# Mutating a minibinder against a surface-adhesin E family protein

The target is a surface-adhesin E family protein from Limnohabitans sp.

Target sequence: MNNPDGLFFIDTKSVTEEDGIKKVWSALDYKKPQTTSNGKTYMSLQSQVQVNCKRKMARVLHMTYYSEAMLKGDTVYRQGMLHEWMEIDPSSPIYKIARKIC

Starting binder sequence: GKKKKKERINIGGIDDKDGKLITIEIIIVKDKKTGKITAKIWRAKGDVPPPPEDSPEYKTYEVTLEELEKLLAENGVDLKSYAMQMILKNLAQ

Predicted complex (target, then binder):
């Protein structure tokens, strides 16, 4: 998993908790334009992540892609996901999220 | 645990050149015993709730992992994202 030239942000004020599961918004802000697989150009994206701190597992729920840096401009792409809980890889951005909010 | 791995991907707000919204629901099931992957895809104009998973409105594809990646990309899924790479790796196991 590689996010070169991007700045990663965790919105700690957005943390909520239900049934032992924490949910938080994070963002990735790129220095250079990026392109999705379907040709949409974006500069930043926002992700909603769930973390089960007790089980040390996580999943990504939503991603919203923005045409400008810092979550500004138009929404050019949006993807929702409901996937299986996955162990948190210490080398991943999700690990940094878990360290911050757990 | 489970006999199957299931992933659900919802894509919304995709604008064409006329600014029209579409909704795409993709359900991916892998049978852990056989390794078979089934993808069910439904799409509609607008912000429309998808039908139940067992609805005949879904187009069903039996695919290899390589064919799945192509199918997802053709339907607008961004395969470069960290989340999608994790899902694809999980399906490959």
């Amino acid at each position: 998993m590689n996010n070169p030239d991007g700045l990663f942000f965790i919105d700690t004020k957005s943390v909520t908790e239900e049934d032992g599961i924490k949910k938080v918004w994070s963002a990735l802000d790129y220095k250079k334009p990026q392109t999705t697989s379907n040709g949409k150009t974006y500069m930043s994206l926002q992700s909603q992540v769930q973390v089960n701190c007790k089980r040390k597992m996580a999943r990504v729920l939503h991603m919203t892609y923005y045409s400008e840096a810092m979550l500004k401009g138009d929404t050019v792409y949006r993807q929702g996901m409901l996937h299986e809980w996955m162990e948190i890889d210490p080398s991943s951005p999700i690990y940094k999220i878990a360290r911050k909010i757990c | 645990g489970k006999k199957k791995k299931k992933e659900r991907i919802n894509i919304g707000g995709i604008d064409d050149k006329d600014g029209k919204l579409i909704t795409i629901e993709i359900i991916i099931v892998k049978d852990k015993k056989t390794g078979k992957i089934t993808a069910k895809i439904w799409r509609a104009k607008g912000d429309v709730p998808p039908p139940p998973e067992d609805s005949p409105e879904y187009k069903t594809y039996e695919v290899t992992l390589e064919e799945l990646e192509k199918l997802l990309a053709e339907n607008g899924v961004d395969l470069k994202s960290y989340a999608m790479q994790m899902i694809l790796k999980n399906l490959a196991q």

Nothing here is measured in a lab: the structures are computed, and each effect is judged by how a prediction model rates the interface.

## The binder's loop and the surfaces around it

What happens when the binder's aspartate 78 is mutated to glycine?

This loop residue rests against the target's Thr36 and Tyr77, hydrogen bonds to Ser37 and Tyr65, and uses its backbone to bond with Tyr77 and Gln79. The variant scores far below the starting design, and the model cannot place it on the target with confidence. Glycine removes the carboxylate and loosens the backbone, so the loop probably loses both an anchor and its shape.

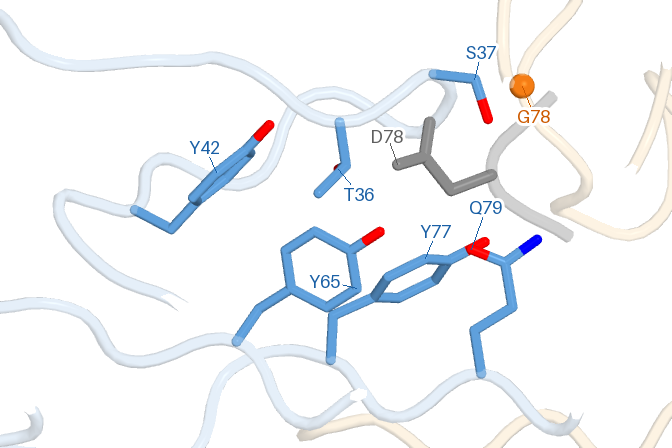
Aspartate 78 to glycine near the target's Thr36, Ser37, Tyr65 and Tyr77, with the old side chain gray, the new one orange and target residues blue. The close-ups each come from a single predicted structure, whose polar contacts are dashed; the text follows the consensus of the predictions, so the two can differ.

How does isoleucine 11 to valine fare?

Ile11, on the binder's first strand, only grazes the target's Tyr77, Arg78 and Gln79. Predicted binding is essentially unchanged, and the mutation is not kept. Valine lies against Tyr77, which suggests that the smaller branched side chain can do the same job.

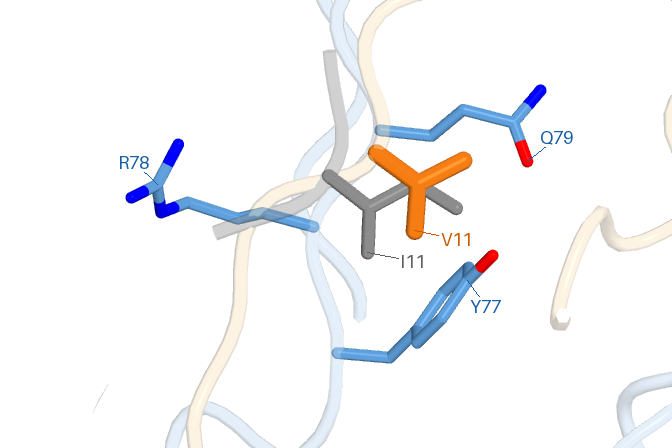
Isoleucine 11 to valine, with the target's Tyr77, Arg78 and Gln79.

What about tyrosine 82 to tryptophan?

Tyr82, in the binder's second helix, sits against the target's Met1, Pro93 and Ile94. The variant scores about level with the starting design, which stays in place. Tryptophan keeps Pro93 and Ile94 and trades Met1 for Val60, so this nonpolar patch seems to accept a larger ring without rewarding it.

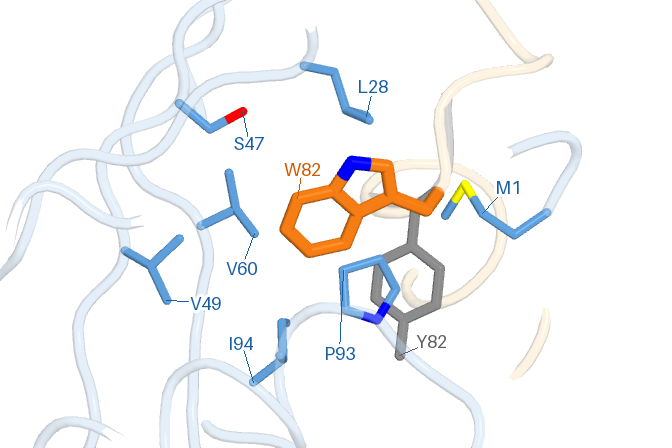
Tyrosine 82 to tryptophan, with the target's Met1, Val60, Pro93 and Ile94.

What does glutamate 7 to alanine do?

Glu7, on the first strand, leans on the target's His83 and hydrogen bonds to the backbone of Glu84. The mutation is predicted to improve binding, and this variant becomes the working design. Alanine only brushes the target's Leu82 and His83, so new contacts do not explain the gain. Removing a negative charge close to Glu84 may be what helps.

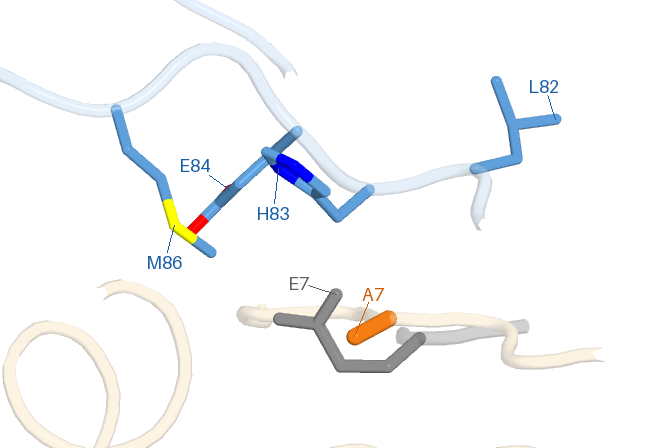
Glutamate 7 to alanine, with the target's Leu82, His83 and Glu84.

## Where the loop meets the second helix

What follows from mutating alanine 83 to methionine?

The methyl group of the binder's Ala83 sits against the target's Val60 and Met81. The variant is a much poorer predicted binder than the working design and is dropped. No reliable arrangement of the complex emerges. Methionine suits such nonpolar neighbours chemically, so the likely trouble is size: it may hold the helix away from the target.

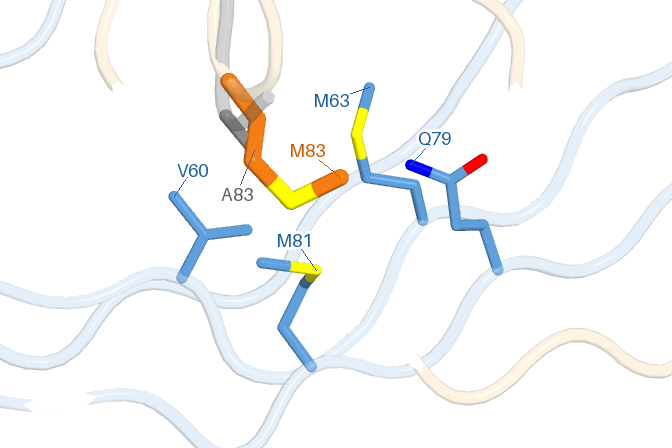
Alanine 83 to methionine, with the target's Val60, Met63 and Met81.

How does the binder respond to serine 81 to threonine?

Ser81, in the loop just before the helix, touches the target's Met63. The mutation is predicted to impair binding, so serine stays. Threonine still touches Met63, but the binder's neighbouring Tyr82 loses its contacts with Val60 and Met63. A branch so close to the backbone may shift the start of the helix.

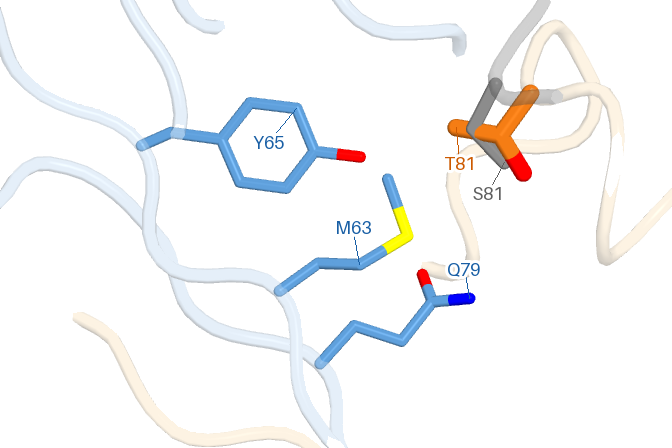
Serine 81 to threonine, with the target's Met63, Tyr65 and Gln79.

And serine 81 to asparagine?

The serine's contact is again the target's Met63. This variant scores above the working design and replaces it. Asparagine keeps that contact and adds a hydrogen bond to the target's Tyr65. The binder's Ala83 also reaches Met63, while its Ile14 loses a backbone bond to Lys40. The amide probably helps by reaching a polar partner beyond serine's range, without threonine's early branch.

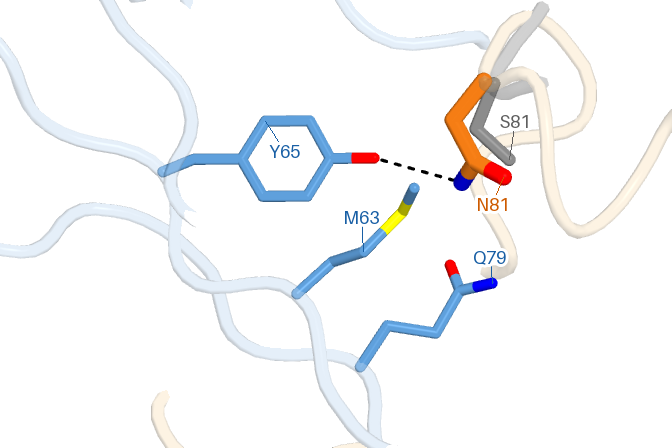
Serine 81 to asparagine, with the target's Met63, Tyr65 and Gln79.

What comes of asparagine 81 to tryptophan?

The binder's Asn81 lies on the target's Met63 and bonds with Tyr65. The variant falls far below the working design in the prediction, and asparagine is retained. The model finds no convincing way to dock it. The bulky ring probably does not fit here, and it cannot reproduce the amide's hydrogen bonding.

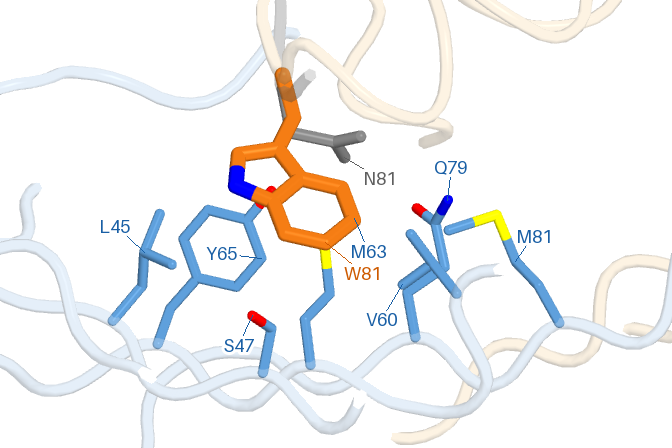
Asparagine 81 to tryptophan, with the target's Met63, Tyr65, Gln79 and Met81.

Where does tyrosine 82 to phenylalanine lead?

In the working design, the binder's Tyr82 nestles among the target's Leu28, Val60, Met63, Pro93 and Ile94 and hydrogen bonds to Ser47. The variant is a better predicted binder and is carried forward. Phenylalanine keeps those nonpolar contacts without the hydrogen bond. Elsewhere, the binder's Met84 gains contact with Gln79, its Ala83 leaves Met63, and its Gly76 and Asp78 lose backbone bonds to Tyr77 and Gln79 respectively. The pocket may prefer a wholly nonpolar ring, since tyrosine and tryptophan both bring a polar group that is costly to bury.

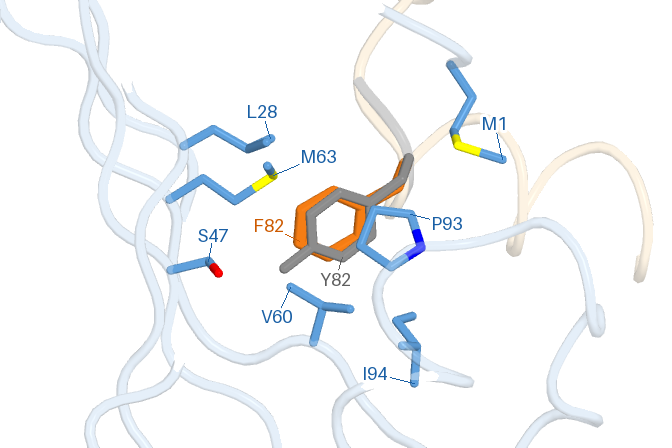
Tyrosine 82 to phenylalanine, with the target's Leu28, Ser47, Val60, Met63, Pro93 and Ile94.

## Around the target's Arg78

What is the effect of aspartate 47 to leucine?

Asp47, in another binder loop, forms a salt bridge with the target's Arg78. The variant scores below the working design and is set aside. Leucine finds no lasting contact with the target. Some backbone bonds return elsewhere, but the binder's Asn81 and Met84 lose touch with Gln79. Losing the charge pair is the simplest explanation.

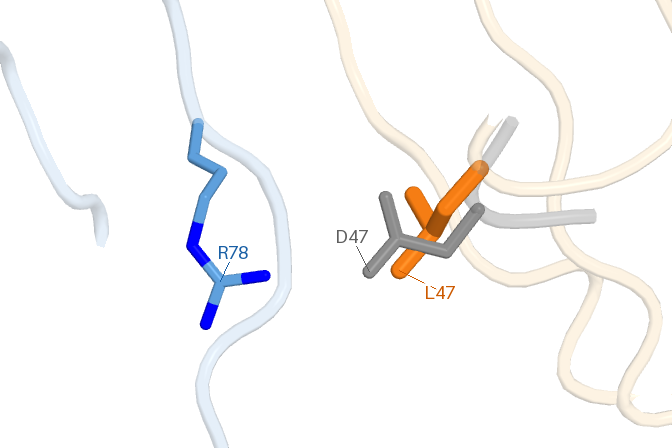
Aspartate 47 to leucine, with the target's Arg78.

How does asparagine 10 to aspartate compare?

The binder's Asn10 hydrogen bonds to the target's Arg78 and pairs backbone to backbone with Gly80. The result is a poorer predicted binder, so asparagine remains. Aspartate keeps the backbone pairing and rests on Gly80, but loses the bond to Arg78 despite its complementary charge. One possibility is that the binder's Asp47 already satisfies that arginine, leaving another acid little to gain.

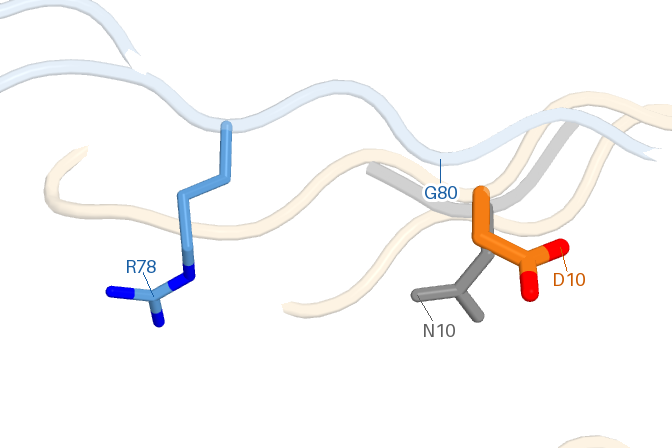
Asparagine 10 to aspartate, with the target's Arg78 and Gly80.

## The first helix and the first strand

What does the model make of alanine 73 to lysine?

Ala73, in the binder's first helix, has no consistent contact with the target. The variant scores much like the working design and is not adopted. Lysine touches the target's Ser37 and makes a backbone bond to Asn38, and the binder's Asp16 gains a salt bridge with Lys40. These contacts may be too exposed to water to add much.

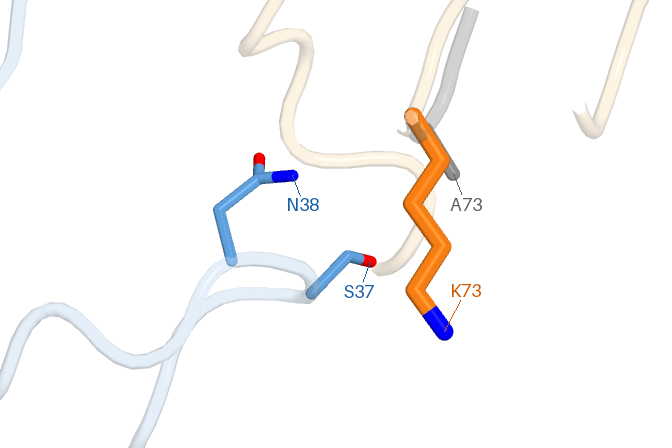
Alanine 73 to lysine, with the target's Ser37 and Asn38.

What happens with lysine 5 to leucine?

Lys5, early in the binder's first strand, makes only glancing contact with the target's Glu84. Predicted binding is impaired, and lysine is kept. Leucine settles against the target's Glu84 and Met86. Some contacts appear elsewhere, but the binder's Gly12 loses its backbone pairing with Arg78, and its Asn81 and Met84 lose Gln79. The new packing may pull the strand out of position, and it also removes a positive charge from beside an acid.

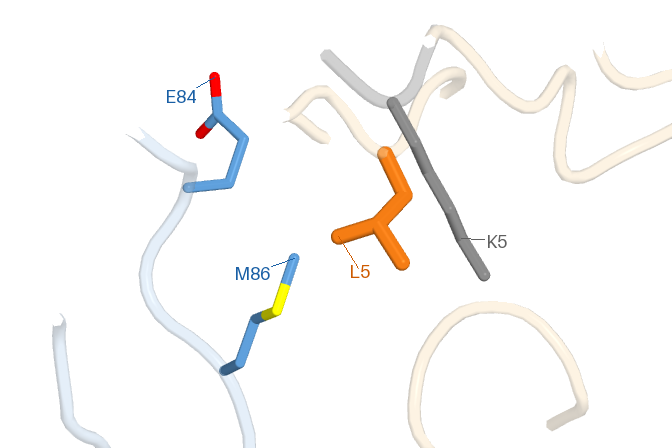
Lysine 5 to leucine, with the target's Glu84 and Met86.

How does isoleucine 11 to tyrosine turn out?

The binder's Ile11 now rests on the target's Tyr77. The variant scores below the working design, which keeps isoleucine. Tyrosine touches the same residue, and the binder's Arg8 gains contact with Leu82, so the contacts do not account for the decline. Since valine is tolerated, the site may suit a compact branched side chain better than a long ring.

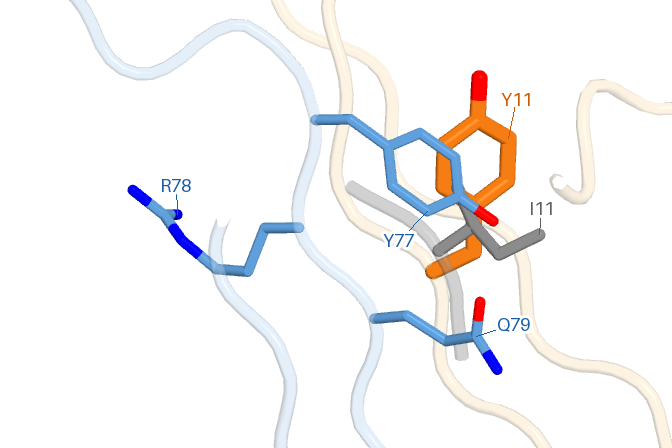
Isoleucine 11 to tyrosine, with the target's Tyr77, Arg78 and Gln79.

What about lysine 4 to glutamine?

The binder's Lys4 scarcely reaches the target's Glu84. The prediction hardly moves, and the working design stays as it is. Glutamine is just as marginal, suggesting that this position lies too far out for its charge to matter much.

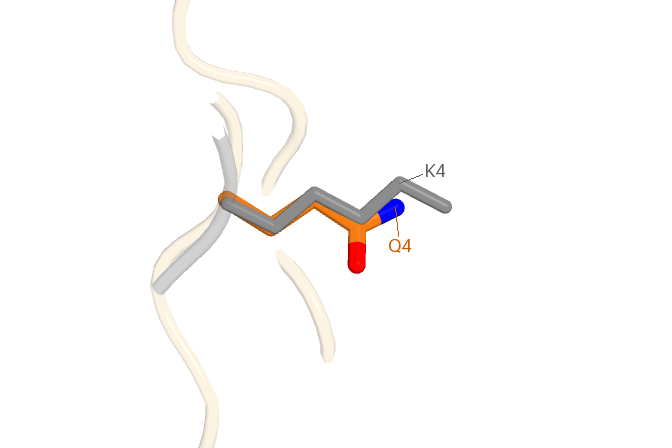
Lysine 4 to glutamine, with no target residue near enough to draw.

What does glycine 13 to phenylalanine do?

Gly13, on the binder's first strand, only skims the target's Val76 and Arg78. The mutation is predicted to improve binding and joins the working design. The ring lies against the target's Lys40 and Tyr77. The binder's Asp16 gains a salt bridge with Lys40, while its Lys6 loses a backbone bond to Glu84. Phenylalanine probably covers surface that glycine leaves bare, and it may also steady the strand.

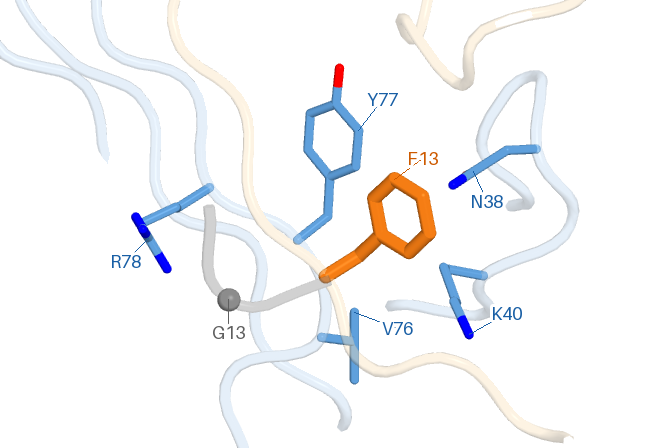
Glycine 13 to phenylalanine, with the target's Lys40, Val76, Tyr77 and Arg78.

## The whole interface

The best design carries glutamate 7 to alanine, glycine 13 to phenylalanine, serine 81 to asparagine and tyrosine 82 to phenylalanine. It scores far above the starting design, and its interface is predicted with confidence.

Final binder sequence: GKKKKKARINIGFIDDKDGKLITIEIIIVKDKKTGKITAKIWRAKGDVPPPPEDSPEYKTYEVTLEELEKLLAENGVDLKNFAMQMILKNLAQ

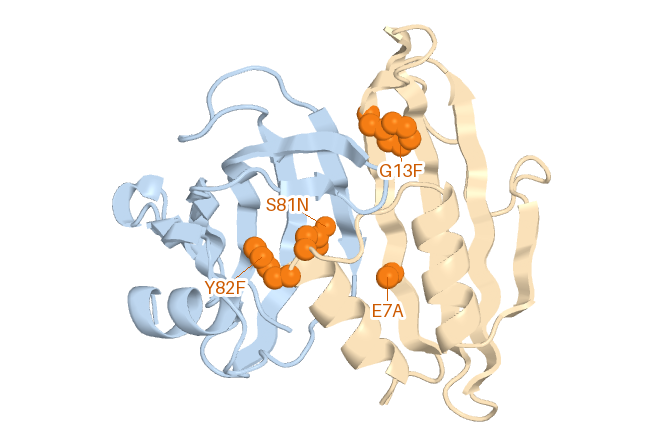
The final complex, with the target pale blue, the binder pale orange and the side chains that differ from the start as orange spheres.

What does this target want from a binder?

The predictions favor a strand whose backbone, at binder positions 8, 10 and 12, pairs with the target's Leu82, Gly80 and Arg78. Along it they favor alanine over glutamate at 7, asparagine at 10, a compact branched residue at 11, and phenylalanine at 13 against the target's Lys40 and Tyr77. An acid at binder position 47 pairs with Arg78.

In the loop, they favor aspartate at 78, bonded to the target's Ser37 and Tyr65, and asparagine at 81, reaching Tyr65 and Gln79. In the helix, they favor phenylalanine at 82, in the pocket formed by the target's Leu28, Val60, Met63, Pro93 and Ile94, with a small alanine at 83.

The largest predicted losses come from stripping the binder's Asp78 of its side chain or adding bulk at 81 or 83. The predictions also argue against threonine at 81, aspartate at 10, tyrosine at 11, and leucine in place of the charged residues at 5 and 47.